# Nanobody design against a Rhizobium formyl transferase domain

The target is the formyl transferase N-terminal domain-containing protein from Rhizobium sp. Root149.

Target sequence: MPDHIREQARYCIGYHPSLLPLHPGKIAVAEAIAAGDRVTGGTVYHLTDAMDGGPIAFQDWCFIGKGETPADLWRRALGPMGLELLLKTVDHLAAYGFIPAEEQERV

Starting nanobody, numbered sequentially along the chain: DVQLQESGGGLVQAGGSLRLSCAASGSTSRILRMGWWRQAPGKEREFVARIWINGSIRLADSVKGRFTISIDSAENTLALQMNRLKPEDTAVYYCFAQKGTAYWGQGTQVTVSS

The predicted pose of the binder on its target:
């Protein structure tokens, strides 16, 4: 019994403000707007050597407002969403002892 | 929470067709995407197809041109039309839905005889 408590998975997680695998990379918010996407979202994922390509833990989505700038979209939705998803990730780890990991499909 | 129930599996001859259905119930609003994965005996589960809330569709290369994915939003039912079936399509097919994390159905067996 005590040995099981000492063996904990080590997790490296991040938040990316897109619906991965869509719009990987540093300009994801601007890319979604420029592409004319009507929906976007955020992804908590496992960090790997592949940029923004690790398994997905949690995602959520929102509509992009008409004429909305990247800064406004971040402040209104994608920033708060990131905090909420990271908290959900910590809560899941505490409740179940692991973080979900779903492989991204190839784009 | 989302509950998923598959149906439509069975035995079919090579070259035949099957249509799988997946009924979603529970908290089904704002589901981001739905889709299908499959697992053959002794193999890892593999992606088959998915459809996003905005209608974007992706199919695995191995099923392109043979399978079609669709959703009936009025009935919250996902479908997979499988044509020109091959023995290598034999697997348990699982429905999934992403809302926050992923939810999975129980699976339905598809068996393609030669």
């Amino acid at each position: 019994m005590p040995d099981h408590i000492r063996e904990q998975a080590r997790y490296c997680i991040g938040y990316h403000p897109s619906l991965l695998p869509l719009h990987p990379g540093k300009i994801a918010v601007a890319e979604a707007i420029a592409a004319g996407d009507r929906v976007t979202g955020g992804t908590v994922y496992h960090l790997t050597d592949a940029m923004d390509g690790g398994p997905i833990a949690f995602q959520d989505w929102c509509f992009i407002g008409k004429g909305e700038t990247p800064a406004d979209l971040w402040r209104r939705a994608l920033g708060p969403m990131g905090l909420e998803l990271l908290l959900k990730t910590v809560d899941h780890l505490a409740a179940y002892g692991f973080i979900p990991a779903e492989e991204q499909e190839r784009v | 929470d989302v509950q998923l129930q598959e149906s439509g599996g069975g035995l079919v001859q090579a070259g035949g067709s099957l249509r799988l259905s997946c009924a979603a119930s529970g908290s089904t609003s704002r589901i981001l995407r739905m889709g299908w994965w499959r697992q053959a005996p002794g193999k890892e589960r593999e992606f088959v197809a998915r459809i996003w809330i905005n209608g974007s569709i992706r199919l695995a290369d191995s099923v392109k041109g043979r399978f079609t994915i669709s959703i009936d939003s009025a009935e919250n039912t996902l479908a997979l039309q499988m044509n020109r079936l091959k023995p290598e399509d034999t697997a348990v097919y699982y429905c999934f839905a992403q809302k926050g994390t992923a939810y999975w159905g129980q699976g339905t067996q598809v068996t393609v005889s030669s």

All structures here are computed, and the binding outcomes are predictions drawn from them rather than measurements.

## CDR3 and CDR1 along the target's F58–W61 strand

The first trial makes G100V in the binder's CDR3, where glycine has no steady contact with the target. How does predicted binding shift, if at all?

It shifts upward, and V100 is carried forward. The valine packs against target F58, D60 and K88, and its backbone hydrogen-bonds to that of target Q59. The pose moves, bringing binder W37 against target E103 and E105 and pairing binder R45 with target E102. A β-branched side chain favors an extended backbone, which probably suits lying alongside a strand.

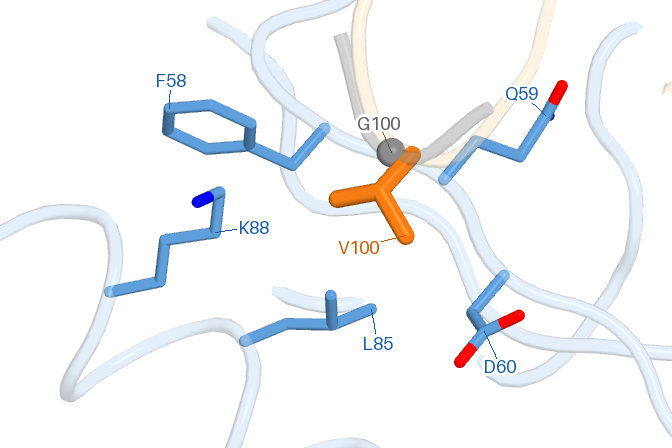
G100V near target F58, Q59, D60 and K88, with the old side chain gray, the new one orange and target residues blue. The close-ups each come from a single predicted structure, whose polar contacts are dashed; the text follows the consensus of the predictions, so the two can differ.

The next trial combines R33K in CDR1 with L59Q in CDR2. Binder R33 hydrogen-bonds to target Q59, while binder L59 makes no lasting contact. Would the pair count as affinity-maturing?

Yes, predicted affinity improves, and both mutations stay. K33 only grazes target L20, Q59 and E105, and the new glutamine brushes target V107. Binder D61 gains a backbone hydrogen bond with V107, although binder E44 comes close to the like-charged target E103. These contacts do not clearly explain the gain or assign it to either mutation.

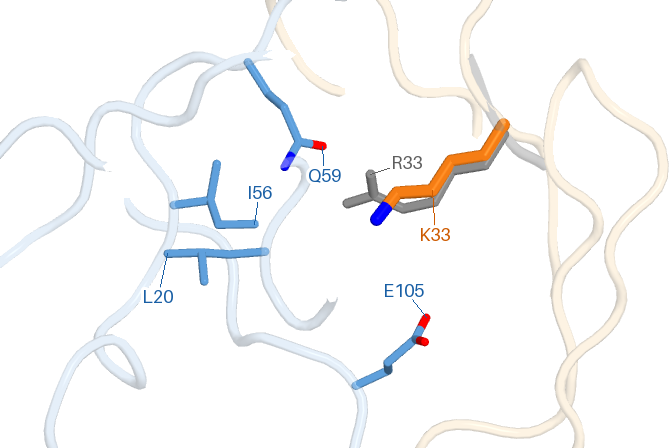
R33K among target L20, I56, Q59 and E105.

V100F enlarges the binder valine that rests on target F58, D60 and K88. Would you expect it to loosen the hold?

Yes, the modelled hold loosens, so valine stays. Phenylalanine keeps the backbone bond and the packing on D60 and K88, but loses F58. The binder's R45 salt bridge and D61 backbone bond also disappear. The ring may be too bulky to sit as valine does.

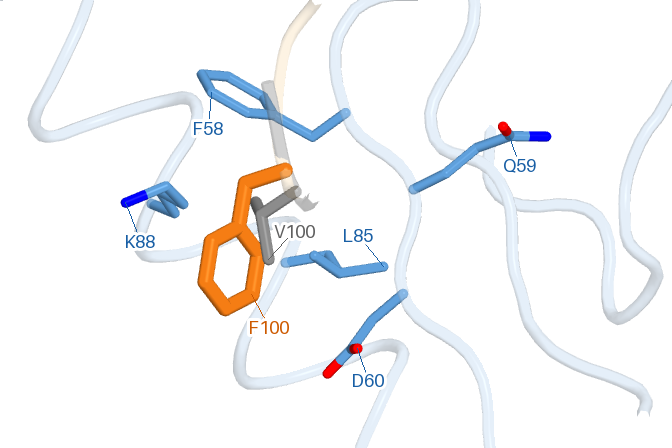
V100F beside target F58, Q59, D60 and K88.

L32W replaces a CDR1 leucine that packs on target L19, Q59 and W61. Is this a downgrade from the best design so far?

Yes, it is a predicted downgrade, and L32 is kept. Tryptophan retains those partners and adds target D60, while binder K33 bonds to target Q59 and binder W52 reaches target V39. However, binder R30 loses its salt bridge with D60 and its hydrogen bonds with W61. The larger ring seems to add contact at the expense of a valuable neighbor.

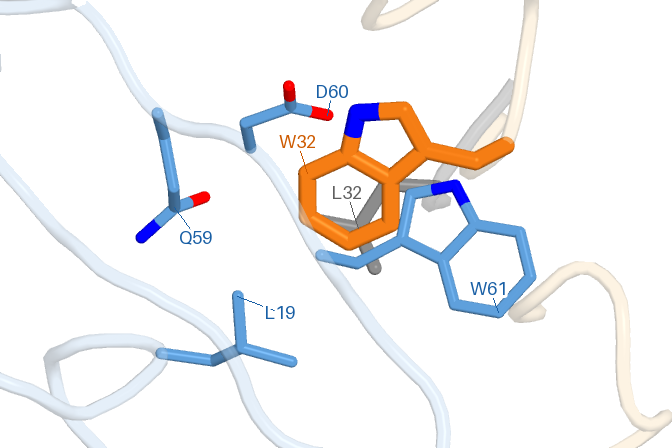
L32W with target L19, Q59, D60 and W61.

## Around target E105, Q59 and K88

R50N in CDR2 comes together with K99Q in CDR3. Binder R50 packs on target E105 and forms a salt bridge with it, while K99 just skims target Q59. How would you rate the pair?

It is most likely beneficial for predicted binding, and both mutations join the best design so far. N50 hydrogen-bonds to E105, binder K33 takes over the salt bridge, and Q99 still only skims Q59. Binder E44 is no longer close to target E103, and the D61 backbone bond is lost. E105 may be better served by one positive partner and one neutral donor, though this trial cannot separate the mutations.

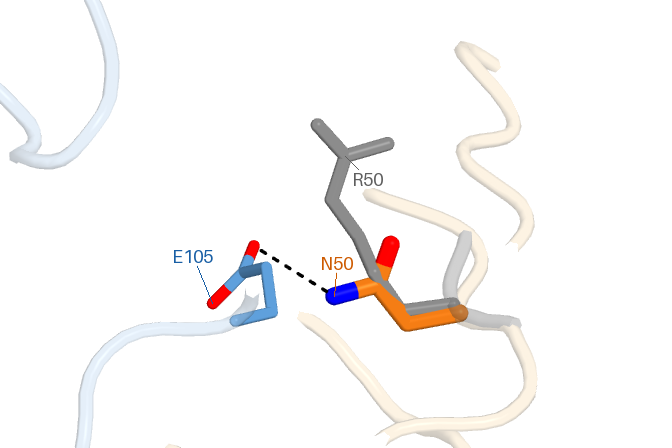
R50N next to target E105.

Q98D puts a negative charge on a CDR3 residue that lightly touches target Q59. Which way does predicted binding move?

It falls sharply, and Q98 remains. The aspartate forms a salt bridge with target K88, but the binder adopts a different pose. The new charge pair apparently does not compensate for leaving the earlier arrangement.

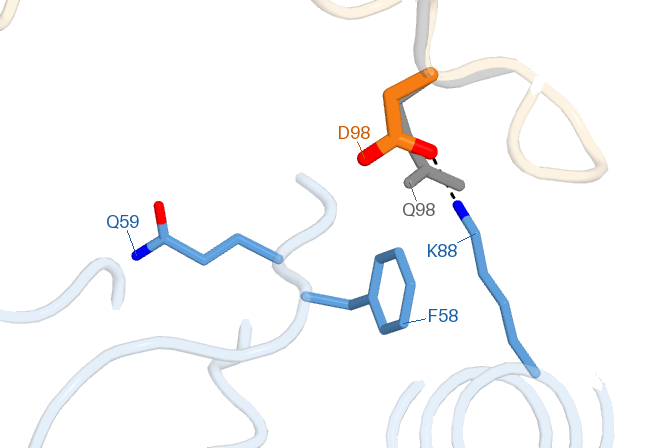
Q98D near target F58, Q59 and K88, with the old binder laid onto the new pose.

Q99K and V100G restore two starting residues in CDR3. Binder Q99 brushes target Q59, and V100 packs on target F58, D60 and K88. Would this mature affinity?

No, computed affinity erodes, and neither is kept. K99 finds no steady partner. G100 preserves the backbone bond with Q59 but has no side chain to pack. Given the first trial, lost valine packing is a likely cause, although K99 may contribute.

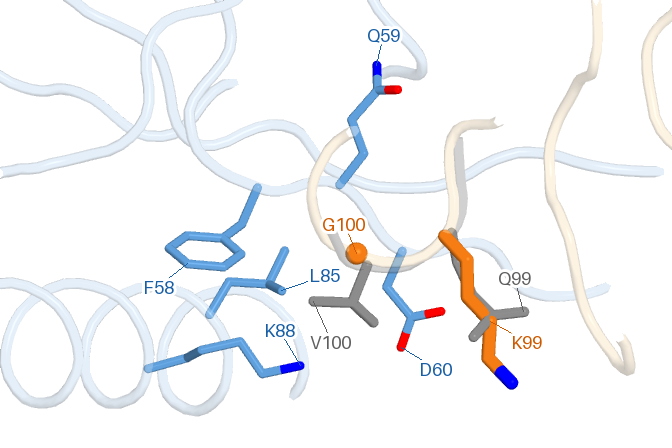
V100G and Q99K with target F58, Q59, D60 and K88.

## CDR1, CDR2 and CDR3 across the target face

N50H and I53Y both alter CDR2, where N50 hydrogen-bonds to target E105 and I53 packs on target V39 and W61. Would you expect a looser hold?

Yes, the prediction is far weaker, and both are discarded. No reliable pose emerges, so there are no new contacts to read. Either ring could crowd a site that accommodates a smaller side chain, but neither can be singled out.

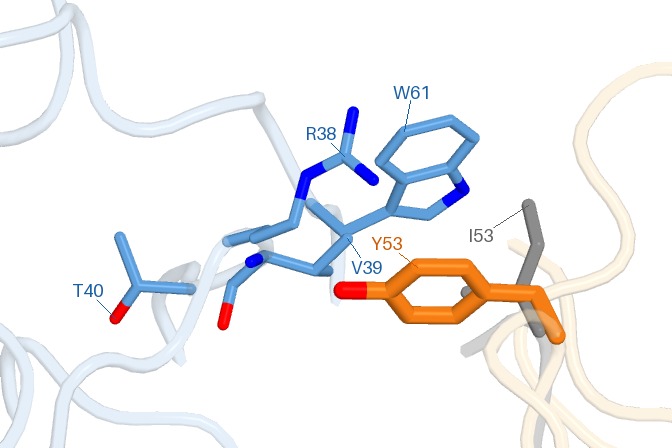
I53Y near target R38, V39, T40 and W61, with the variant laid onto the earlier design's pose.

R30L and R58I replace two binder arginines. R30 forms a salt bridge with target D60 and both packs on and hydrogen-bonds to target W61, while R58 lies against target V107. Should this variant be considered a downgrade?

Yes, a large one in the model, so both arginines stay. L30 keeps the packing and its own backbone bond to W61, but loses the salt bridge and the side-chain bond to W61's backbone. I58 only grazes target L22 and V107. Binder T101 leaves target F58, binder E44 approaches target E103 again, and binder N54 meets target V39. Both positions lose interactions, so either could be responsible.

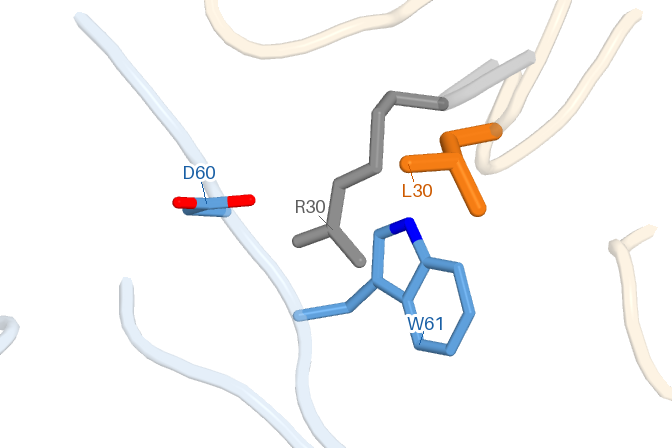
R30L beside target D60 and W61.

K33Y is paired with T101M. Binder K33 makes the salt bridge to target E105, and T101 in CDR3 packs on target F58. How do these mutations rate?

They are most likely very harmful to predicted binding and are dropped. The model cannot place this variant with confidence. Tyrosine removes the charge facing E105 and methionine needs more room than threonine, so both are plausible culprits.

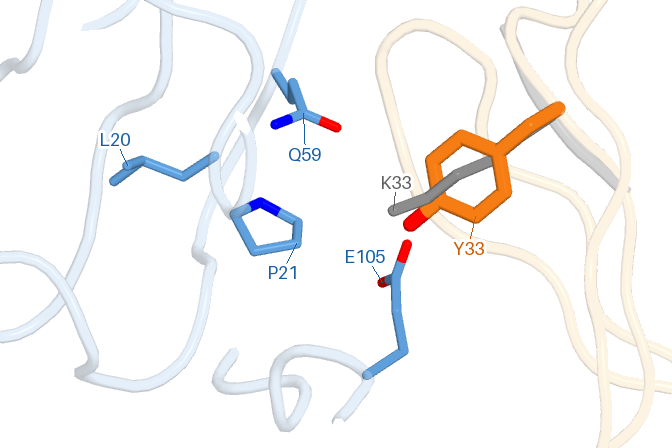
K33Y near target L20, P21, Q59 and E105, with the variant laid onto the earlier design's pose.

## The target's L19–L22 loop and neighboring sites

W52F shrinks the CDR2 aromatic that covers target L19 and L22. Does predicted binding shift?

It shifts downward, and W52 is retained. Phenylalanine touches the same leucines. Binder L32, N54 and S56 gain contacts with target D60, D37 and L22 respectively, while binder W104 stops packing on target E102. Tryptophan's broader ring may cover the leucines better, though the contacts alone do not settle this.

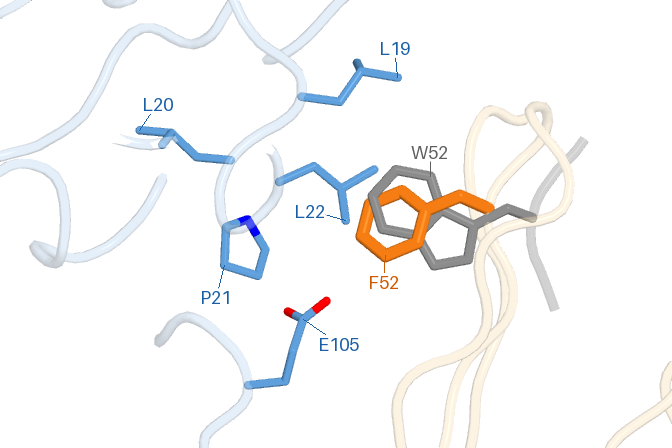
W52F with target L19, L20, P21, L22 and E105.

R58K keeps the positive charge on the CDR2 residue that packs on target V107. Is it an affinity-maturing mutation?

No, predicted affinity drops steeply, and R58 stays. Lysine still packs on V107, so the contacts leave the loss unexplained. Arginine's broad, flat tip may offer something that charge alone does not, which would also fit the result with R58I.

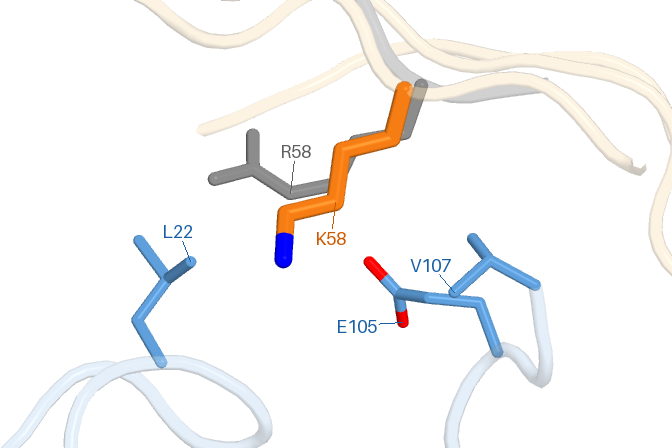
R58K near target L22, E105 and V107.

W52T and V100M change two packing sites: binder W52 on target L19 and L22, and binder V100 on target F58, D60 and K88. Would the hold loosen?

Yes, the computed hold is much weaker, and neither mutation is adopted. No dependable pose is found. Threonine probably leaves the leucines poorly covered, and methionine may fit less well than compact valine, but their effects cannot be separated.

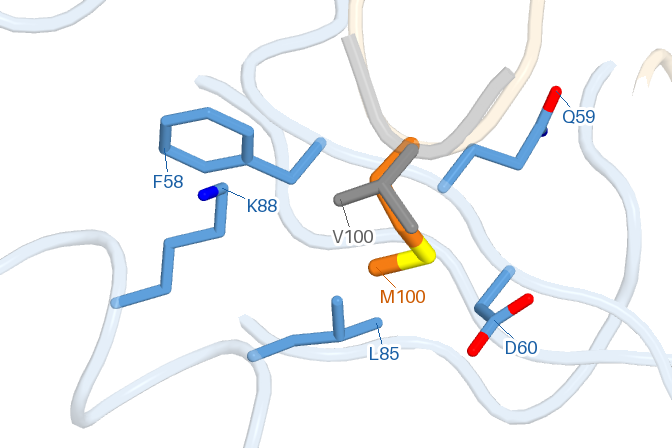
V100M near target F58, Q59, D60 and K88, with the variant laid onto the earlier design's pose.

## Binder residues facing target E105

N50R returns the starting arginine to a CDR2 position that now hydrogen-bonds to target E105. Is it a downgrade from the best design so far?

Yes, a major predicted downgrade, so N50 remains. R50 packs on E105 and forms a salt bridge with it, but binder K33 loses its own. The two positive side chains seem to compete for one carboxylate. This single reversal suggests that R50N matters in the earlier gain with K99Q.

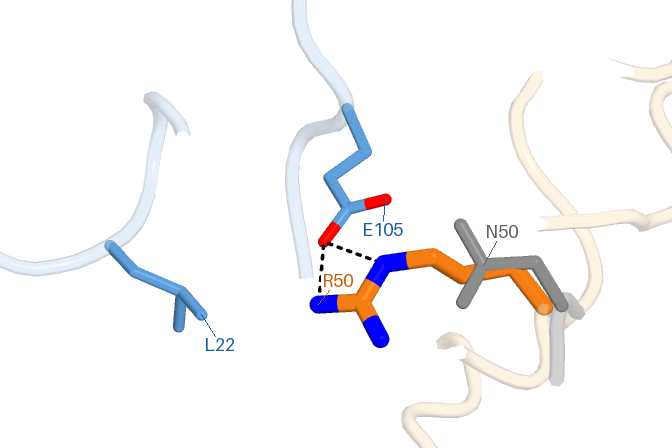
N50R with target L22 and E105.

K33R is tried with A102Q. Binder K33 pairs with target E105, and binder A102 in CDR3 packs on target E102. What rating would you give them?

They are most likely harmful to modelled binding and are not carried forward. R33 keeps the salt bridge and adds a hydrogen bond to target Q59, while Q102 still packs on E102. The contacts offer no clear explanation, and either mutation could account for the decline.

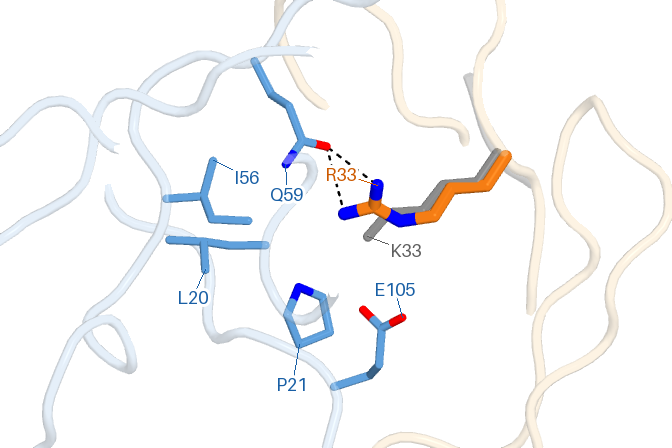
K33R among target L20, P21, I56, Q59 and E105.

I31V and K33N both lie in CDR1, where I31 lightly touches target W61 and K33 bridges to target E105. How does predicted binding respond?

It drops a long way, and both are rejected. The variant has no trustworthy pose. Short, neutral asparagine cannot replace the salt bridge, which makes K33N the more obvious suspect, although I31V is not tested alone.

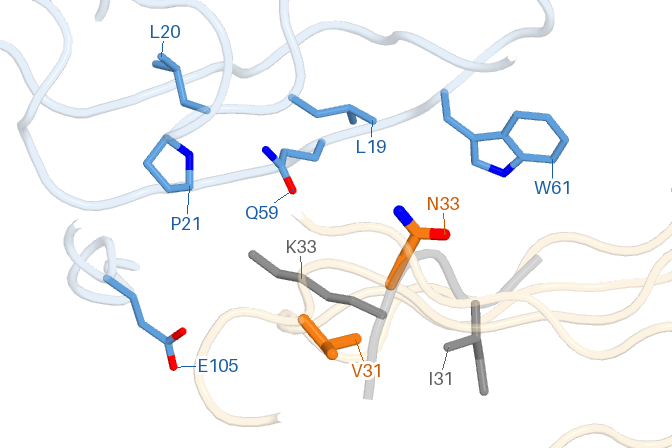
K33N and I31V near target L19, L20, Q59, W61 and E105, with the variant laid onto the earlier design's pose.

## What this target wants from a binder

The best design overall carries R33K, R50N, L59Q, K99Q and G100V. Its modelled interface is confident, and its predicted binding is far better than that of the start.

Final sequence: DVQLQESGGGLVQAGGSLRLSCAASGSTSRILKMGWWRQAPGKEREFVANIWINGSIRQADSVKGRFTISIDSAENTLALQMNRLKPEDTAVYYCFAQQVTAYWGQGTQVTVSS

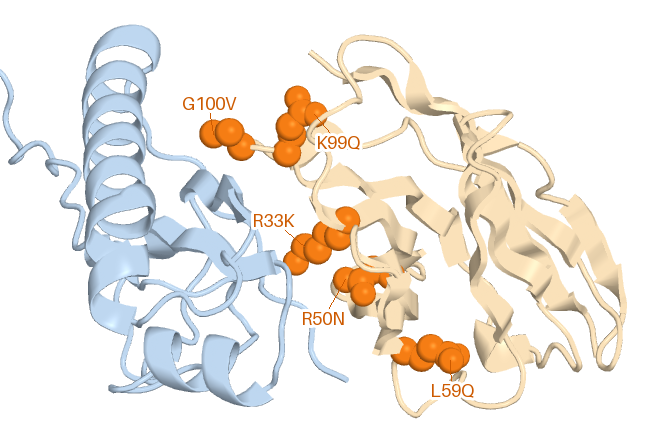
The final complex, with the target pale blue, the binder pale orange and side chains that differ from the start as orange spheres.

Along the target's F58–W61 strand, the predictions favor compact hydrophobic side chains: valine at binder position 100, with its backbone paired to target Q59, and leucine at 32. Binder R30 supplies a positive charge for target D60 and hydrogen bonds to W61. Nearby, they favor a broad tryptophan at 52 over target L19 and L22, with binder I53 resting on target V39 and W61.

At the target's acidic C-terminal loop, they favor binder K33 and neutral N50 sharing target E105, and arginine at 58 against target V107. Binder framework residues W37, F47 and W104 also cover this loop, but are not varied here.

The predictions argue against large rings at binder positions 32 and 100, a smaller ring at 52, lysine at 58, aspartate at 98, and arginine at 50 alongside K33. Variants that remove the charge at 30 or 33 also fare badly, though always with a second mutation. An added contact or salt bridge is not enough in these models when it displaces an existing interaction.